# Reshaping a minibinder against ribosomal protein uS9

We began with a helical minibinder of 74 residues, which laid its first two helices against a mostly helical face of the eukaryotic small ribosomal subunit protein uS9. Every structure and binding change described here was predicted by computer, not observed in an experiment.

The target: MATPATESVQCFGRKKTAVAVTHCKRGRGLIKVNGSPIELVKPEILRYKAFEPILLLGRHRFVGVDMRIRVRGGGKTSQIYAIRQSIAKALVAYYQKYVDEQAKKEVKDILMRYDRTLLVADPRRCEPKKFGGRGARSRFQKSYR

The starting design: GRYSRRELRALAEAMVEILVKLARLDGIDPYSPEGVAALIARALEFFDLFMPDADDDDREEFVELILRTLRERQ

Along the binder's first helix, L11 and A14 rested on target Y48, while M15, I18 and L22 covered target L55 and L56. Farther along, binder K21, L25 and D26 met target R113 and Y114. The second helix placed R42, E45 and F46 along the target stretch from I54 to R59, and L49 and F50 against target F51. Each round modified the best design so far, which we call the parent.

## Round 1

We started with A to K at position 14, M to K at position 15 and E to Q at position 45. The old residues touched target Y48, L55 and R59, respectively.

The model suggested that these replacements left affinity lower than before, so the parent stayed. The variant could not be placed reliably on the target. Two lysines may have been hard to accommodate against a nonpolar surface, but no replacement was tested separately.

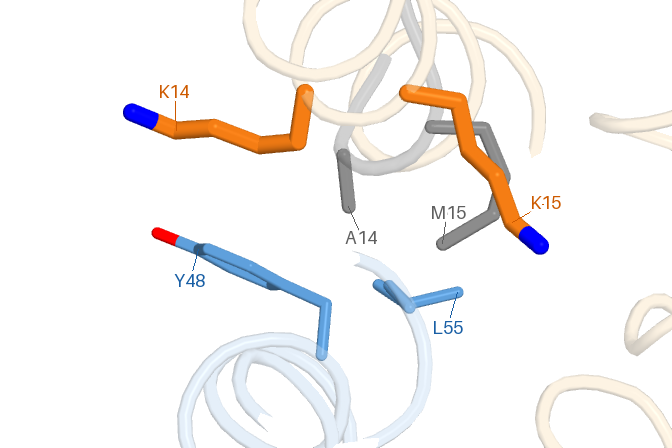
A to K at position 14 and M to K at position 15 appear near target Y48 and L55, with old side chains gray, new ones orange and target residues blue. Throughout, dashed lines are the polar contacts of just the one model drawn; the text follows the consensus of the predictions, so the two can differ.

## Round 2

Next came E to R at position 17 and F to N at position 46. Binder E17 only grazed target K49, whereas F46 lay against target I54, L55 and R59.

Our model estimated that the pair boosted binding greatly, and this became the parent. R17 formed a salt bridge with target E52. N46 kept contact with target L55 and hydrogen-bonded to the target backbone at L55 and R59, while binder E45 gained a hydrogen bond to target H60. An amide can satisfy backbone groups that a phenyl ring merely covers, though either replacement could have driven the gain.

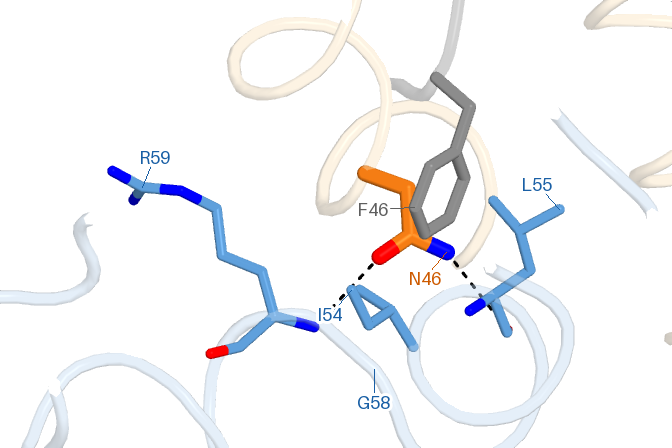
F to N at position 46 is shown with target I54, L55, G58 and R59.

## Round 3

This round combined A to E at position 10 with L to I at position 25. At opposite ends of the first helix's contact strip, A10 touched target Y48 and L25 touched target R113.

The variant was predicted to perform far worse than the parent and was dropped. I25 gained a backbone hydrogen bond to target R113, but binder D26 lost its salt bridge there, and binder E45 and N46 each lost hydrogen bonding. E10 skimmed target E44, I45 and Y48, so repulsion between glutamates may have contributed.

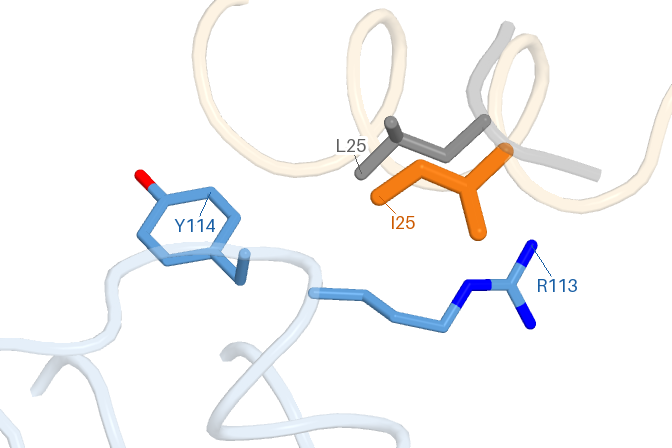
L to I at position 25 is shown with target R113 and Y114.

## Round 4

The replacements were I to V at position 18 and F to V at position 50. I18 sat among target E52, L55, L56 and Y114, and F50 spanned target I38, R47, Y48, F51 and L55.

Judged against the parent, the pair conferred diminished predicted binding and was set aside. V18 kept the same neighbors, but V50 reached only target F51. Losing the broad aromatic ring seemed the likelier cause.

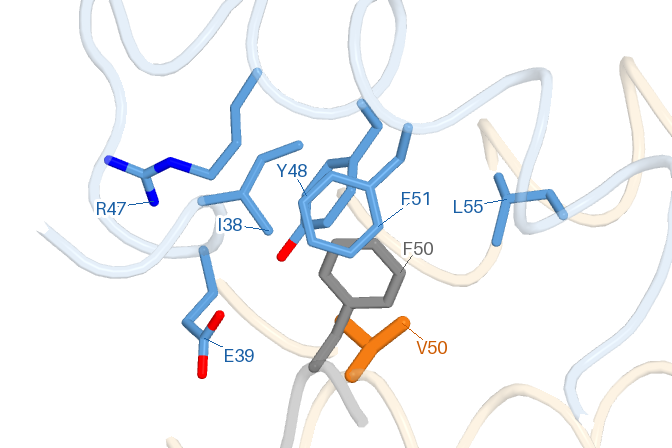
F to V at position 50 is shown with target I38, E39, R47, Y48, F51 and L55.

## Round 5

I to V at position 18 and L to I at position 25 returned, alongside D to A at position 48. I18 lay on the patch around target L55, L25 touched target R113, and binder D48 had no steady partner.

The model suggested that this set left affinity higher than before, making it the new parent. V18 preserved its contacts, I25 added a backbone hydrogen bond to target R113 and packing against target Y114, and A48 remained unengaged. We could not divide the credit, but the result cast suspicion on binder E10 and V50 in the previous two rounds.

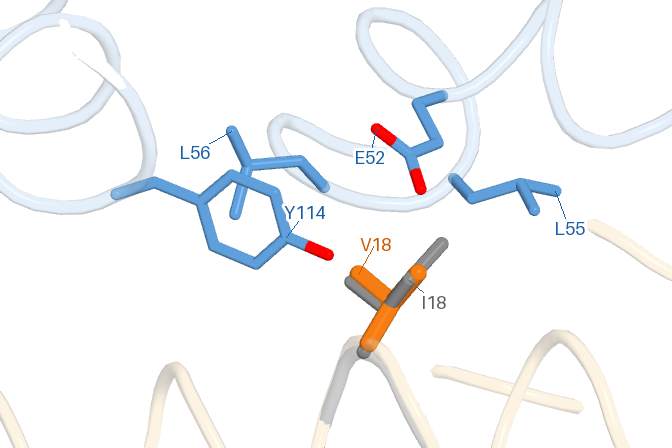
I to V at position 18 is shown with target E52, L55, L56 and Y114.

## Round 6

Here we had A to S at position 10, K to A at position 21 and R to Q at position 42. A10 brushed target Y48. K21 leaned on target Y114 and hydrogen-bonded to its backbone, while R42 bonded to the backbone of target L56.

Our model estimated that the trio diminished binding sharply, so we kept the parent. S10 rested on target Y48 and A21 still touched target Y114, but both backbone bonds vanished, as did binder D26's salt bridge to target R113. These polar losses may have added up.

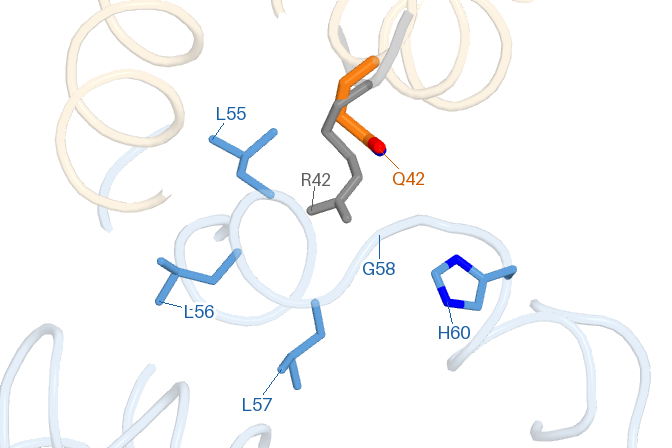
R to Q at position 42 is shown with target L55 through G58 and H60.

## Round 7

A to E at position 10 now came alone, at a site where alanine had only glancing contact with target Y48.

In the prediction, this variant performed far worse than the parent and was discarded. E10 still only brushed target Y48, yet on the second helix, binder E45 lost packing with target G58 and hydrogen bonds to target R59 and H60. The local contacts did not explain the drop; perhaps the binder shifted as a whole.

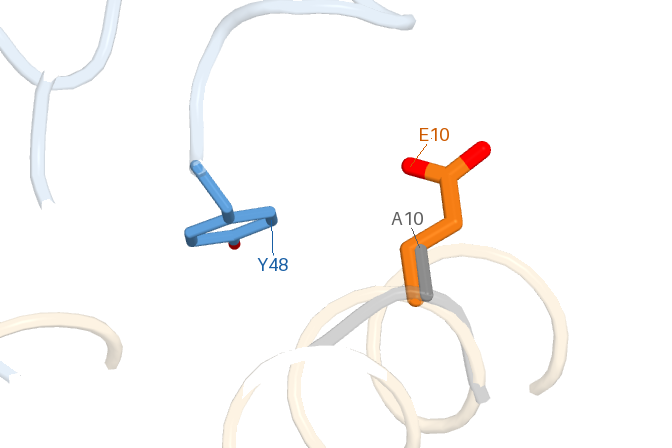
A to E at position 10 is shown with target Y48.

## Round 8

This round brought L to P at position 11, N to H at position 46 and F to R at position 50. L11 touched target Y48, N46 bonded to the target backbone at L55 and R59, and F50 covered target I38, Y48, F51 and L55.

Relative to the parent, the set conferred greatly diminished computed binding and went no further. No trustworthy bound arrangement emerged. Proline disrupts helices, histidine changes hydrogen-bond geometry, and arginine brings charge to a nonpolar patch, so any of them could have contributed.

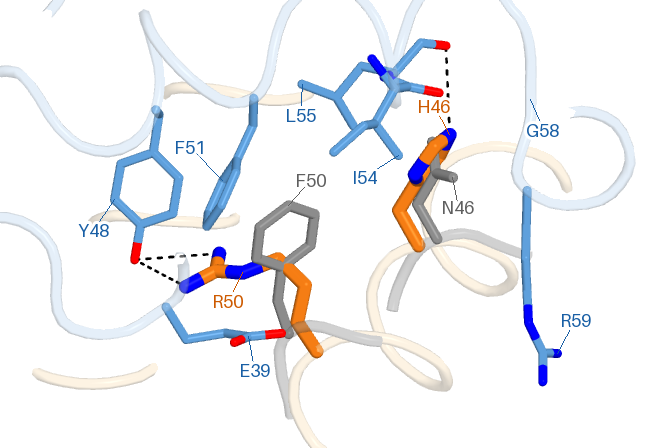
F to R at position 50 and N to H at position 46 are shown with target residues including Y48, F51, L55 and R59.

## Round 9

Next were A to K at position 10 and R to G at position 42. A10 lay at the edge of target Y48, and R42 bonded to the backbone of target L56, near the like charge of target R61.

The model suggested that the pair left affinity much lower, and the parent stood. Neither new residue held a steady contact. Binder N46 lost its bond to target L55, and binder L49 and F50 left target I38. Glycine may have loosened the second helix, although the lysine could also have mattered.

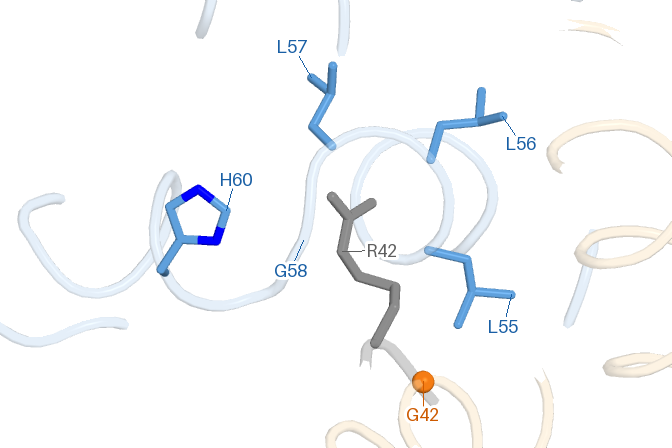
R to G at position 42 is shown with target L55 through G58 and H60.

## Round 10

The sole replacement was L to M at position 49, where leucine rested against target I38.

Our model estimated that it diminished binding, so leucine stayed. M49 lay against target R59 instead, and binder E45 lost contacts with target G58 and R59. The longer, flexible methionine may have competed with the glutamate for that surface.

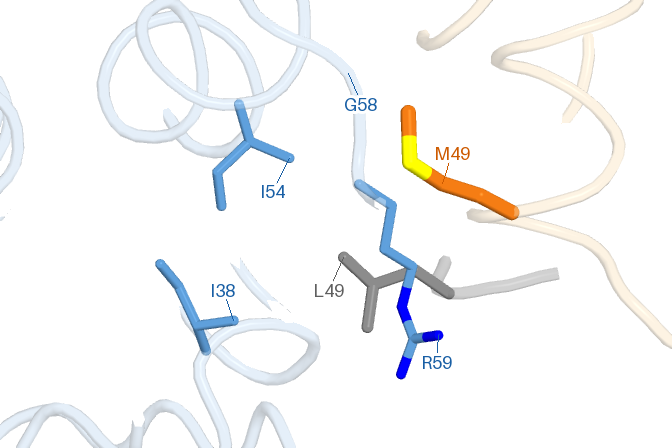
L to M at position 49 is shown with target I38, I54, G58 and R59.

## Round 11

We then saw L to A at position 22 with N to T at position 46. L22 touched target L56, and N46 hydrogen-bonded to the target backbone at L55 and R59.

The variant was predicted to perform about on par with the parent, which we retained. A22 touched target Y114, and T46 nestled against target L55, G58 and R59 without the hydrogen bonds. Binder L11 and A14 gained target F51, while binder K21 lost its bond to target Y114. New packing may have offset the polar losses.

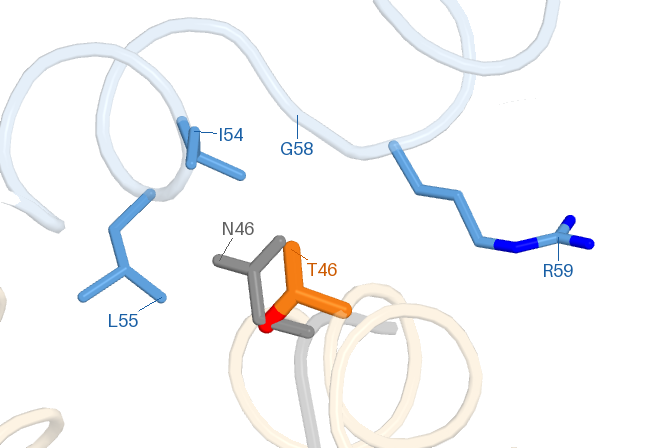
N to T at position 46 is shown with target I54, L55, G58 and R59.

## Round 12

R to Q at position 42 appeared by itself, replacing the arginine that bonded to the backbone of target L56.

Judged against the parent, it conferred essentially no change in predicted binding and was not adopted. Q42 only grazed target L55 and L56. The bond thus seemed dispensable, perhaps because repulsion from target R61 disappeared with it. That pointed to the other replacements, or their combination, in round 6.

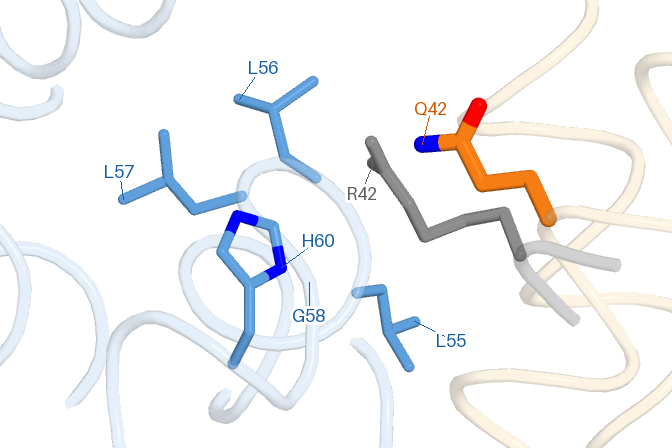
R to Q at position 42 is shown beside target L55, L56, L57, G58 and H60.

## Round 13

This round paired M to L at position 15 with E to T at position 45. M15 touched target L55, while E45 lay along target G58, R59 and H60, hydrogen-bonding to the latter two.

The model suggested that the pair left affinity far lower than before, and it was dropped. L15 still touched target L55, but T45 had no steady contact, and binder N46 lost its bonds to the target backbone. Threonine was probably too short to stand in for glutamate.

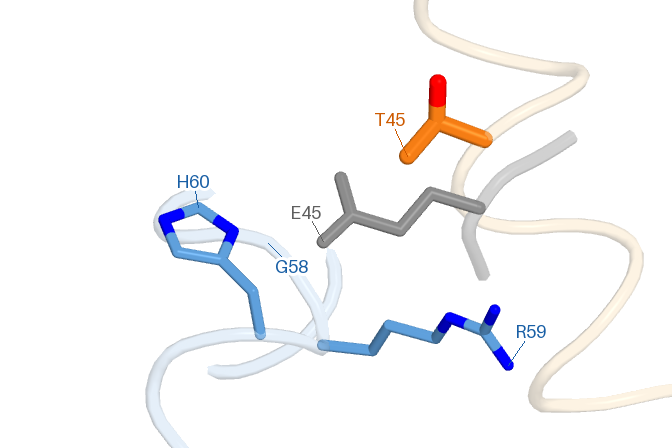
E to T at position 45 is shown with target G58, R59 and H60.

## Round 14

E to A at position 45 changed only the residue lying along target G58, R59 and H60.

Our model estimated that this diminished binding steeply, so glutamate stayed. A45 scarcely reached target R59. Binder N46 lost its bond to target L55, and binder L49 and F50 lost target I38. The glutamate apparently helped seat the second helix in this parent.

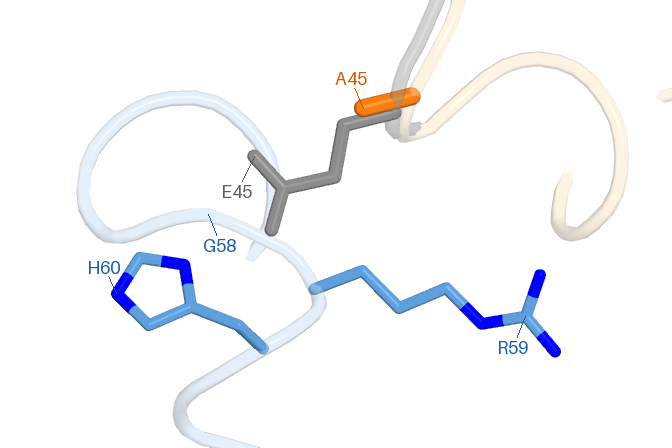
E to A at position 45 is shown with target G58, R59 and H60.

## Round 15

M to N at position 15 replaced a first-helix methionine that rested on target L55.

The variant was predicted to perform better than the parent and took its place. N15 made only faint contact with target L55, and binder E45 gave up some contacts with target G58 and H60. The gain belonged to this one replacement, but the contacts did not explain it.

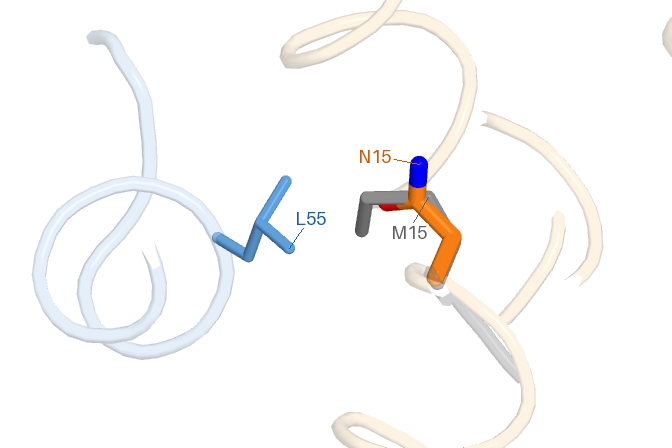
M to N at position 15 is shown with target L55.

## Round 16

The replacements were A to E at position 10, D to L at position 26 and R to E at position 68. A10 and D26 lightly brushed target Y48 and R113, respectively, and R68, on the third helix, had no steady target contact.

Against the parent, the set conferred about the same computed binding, and the parent remained. E10 still grazed target Y48, while L26 and E68 held no steady contacts. The earlier penalty for E10 may have been offset by its companions or by binder N15; the contacts did not say.

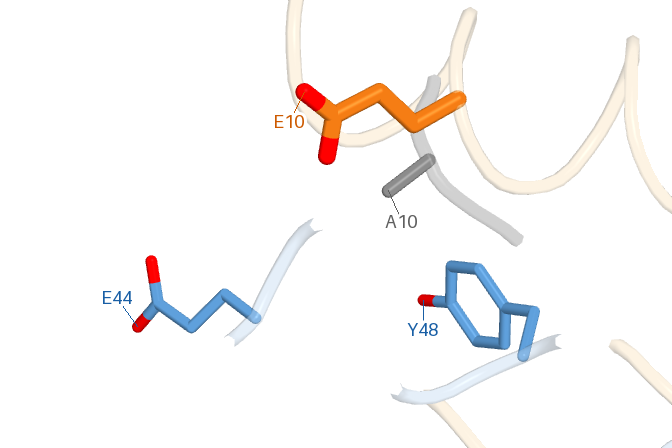
A to E at position 10 is shown with target E44 and Y48.

## What this target wants from a binder

The best design came from round 15, with a confidently modelled interface and far better predicted binding than the start. It carried N15, R17, V18, I25, N46 and A48 as its replacements.

Its sequence: GRYSRRELRALAEANVRVLVKLARIDGIDPYSPEGVAALIARALENFALFMPDADDDDREEFVELILRTLRERQ

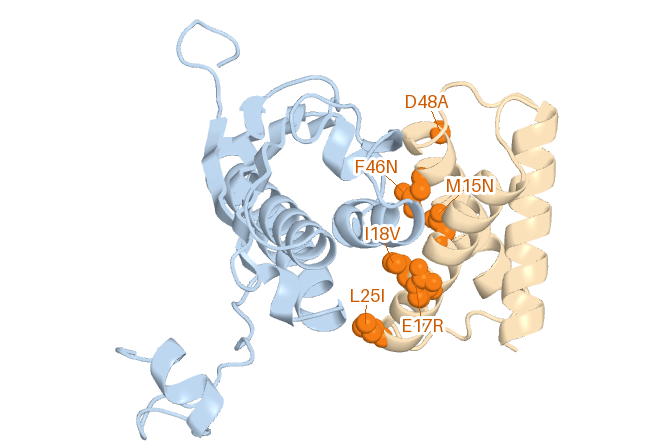
The final complex is shown with the target pale blue, the binder pale orange and side chains that differ from the start as orange spheres.

On the binder's first helix, the predictions favored a nonpolar strip: L11 and A14 on target Y48, V18 and L22 around target L56, and I25 on target R113 and Y114, with K21 reaching the target backbone alongside. Asparagine was preferred to methionine at position 15.

On the second helix, they favored a broad aromatic residue at position 50 over the patch around target F51, and leucine over methionine at position 49. N46 bonded to the target backbone, although its gain came together with R17, and threonine was tolerated alongside A22. Position 42 accepted arginine or glutamine. Glutamate was strongly preferred at position 45 where tested, even though it, like R17 and L49, was not among the final design's main contacts.

The predictions argued against shortening binder E45 and, outside one combination, against replacing A10. Less directly, since these came with other replacements, they disfavored shrinking or charging position 50, placing lysines at positions 14 and 15, and putting proline or glycine into the contacting helices.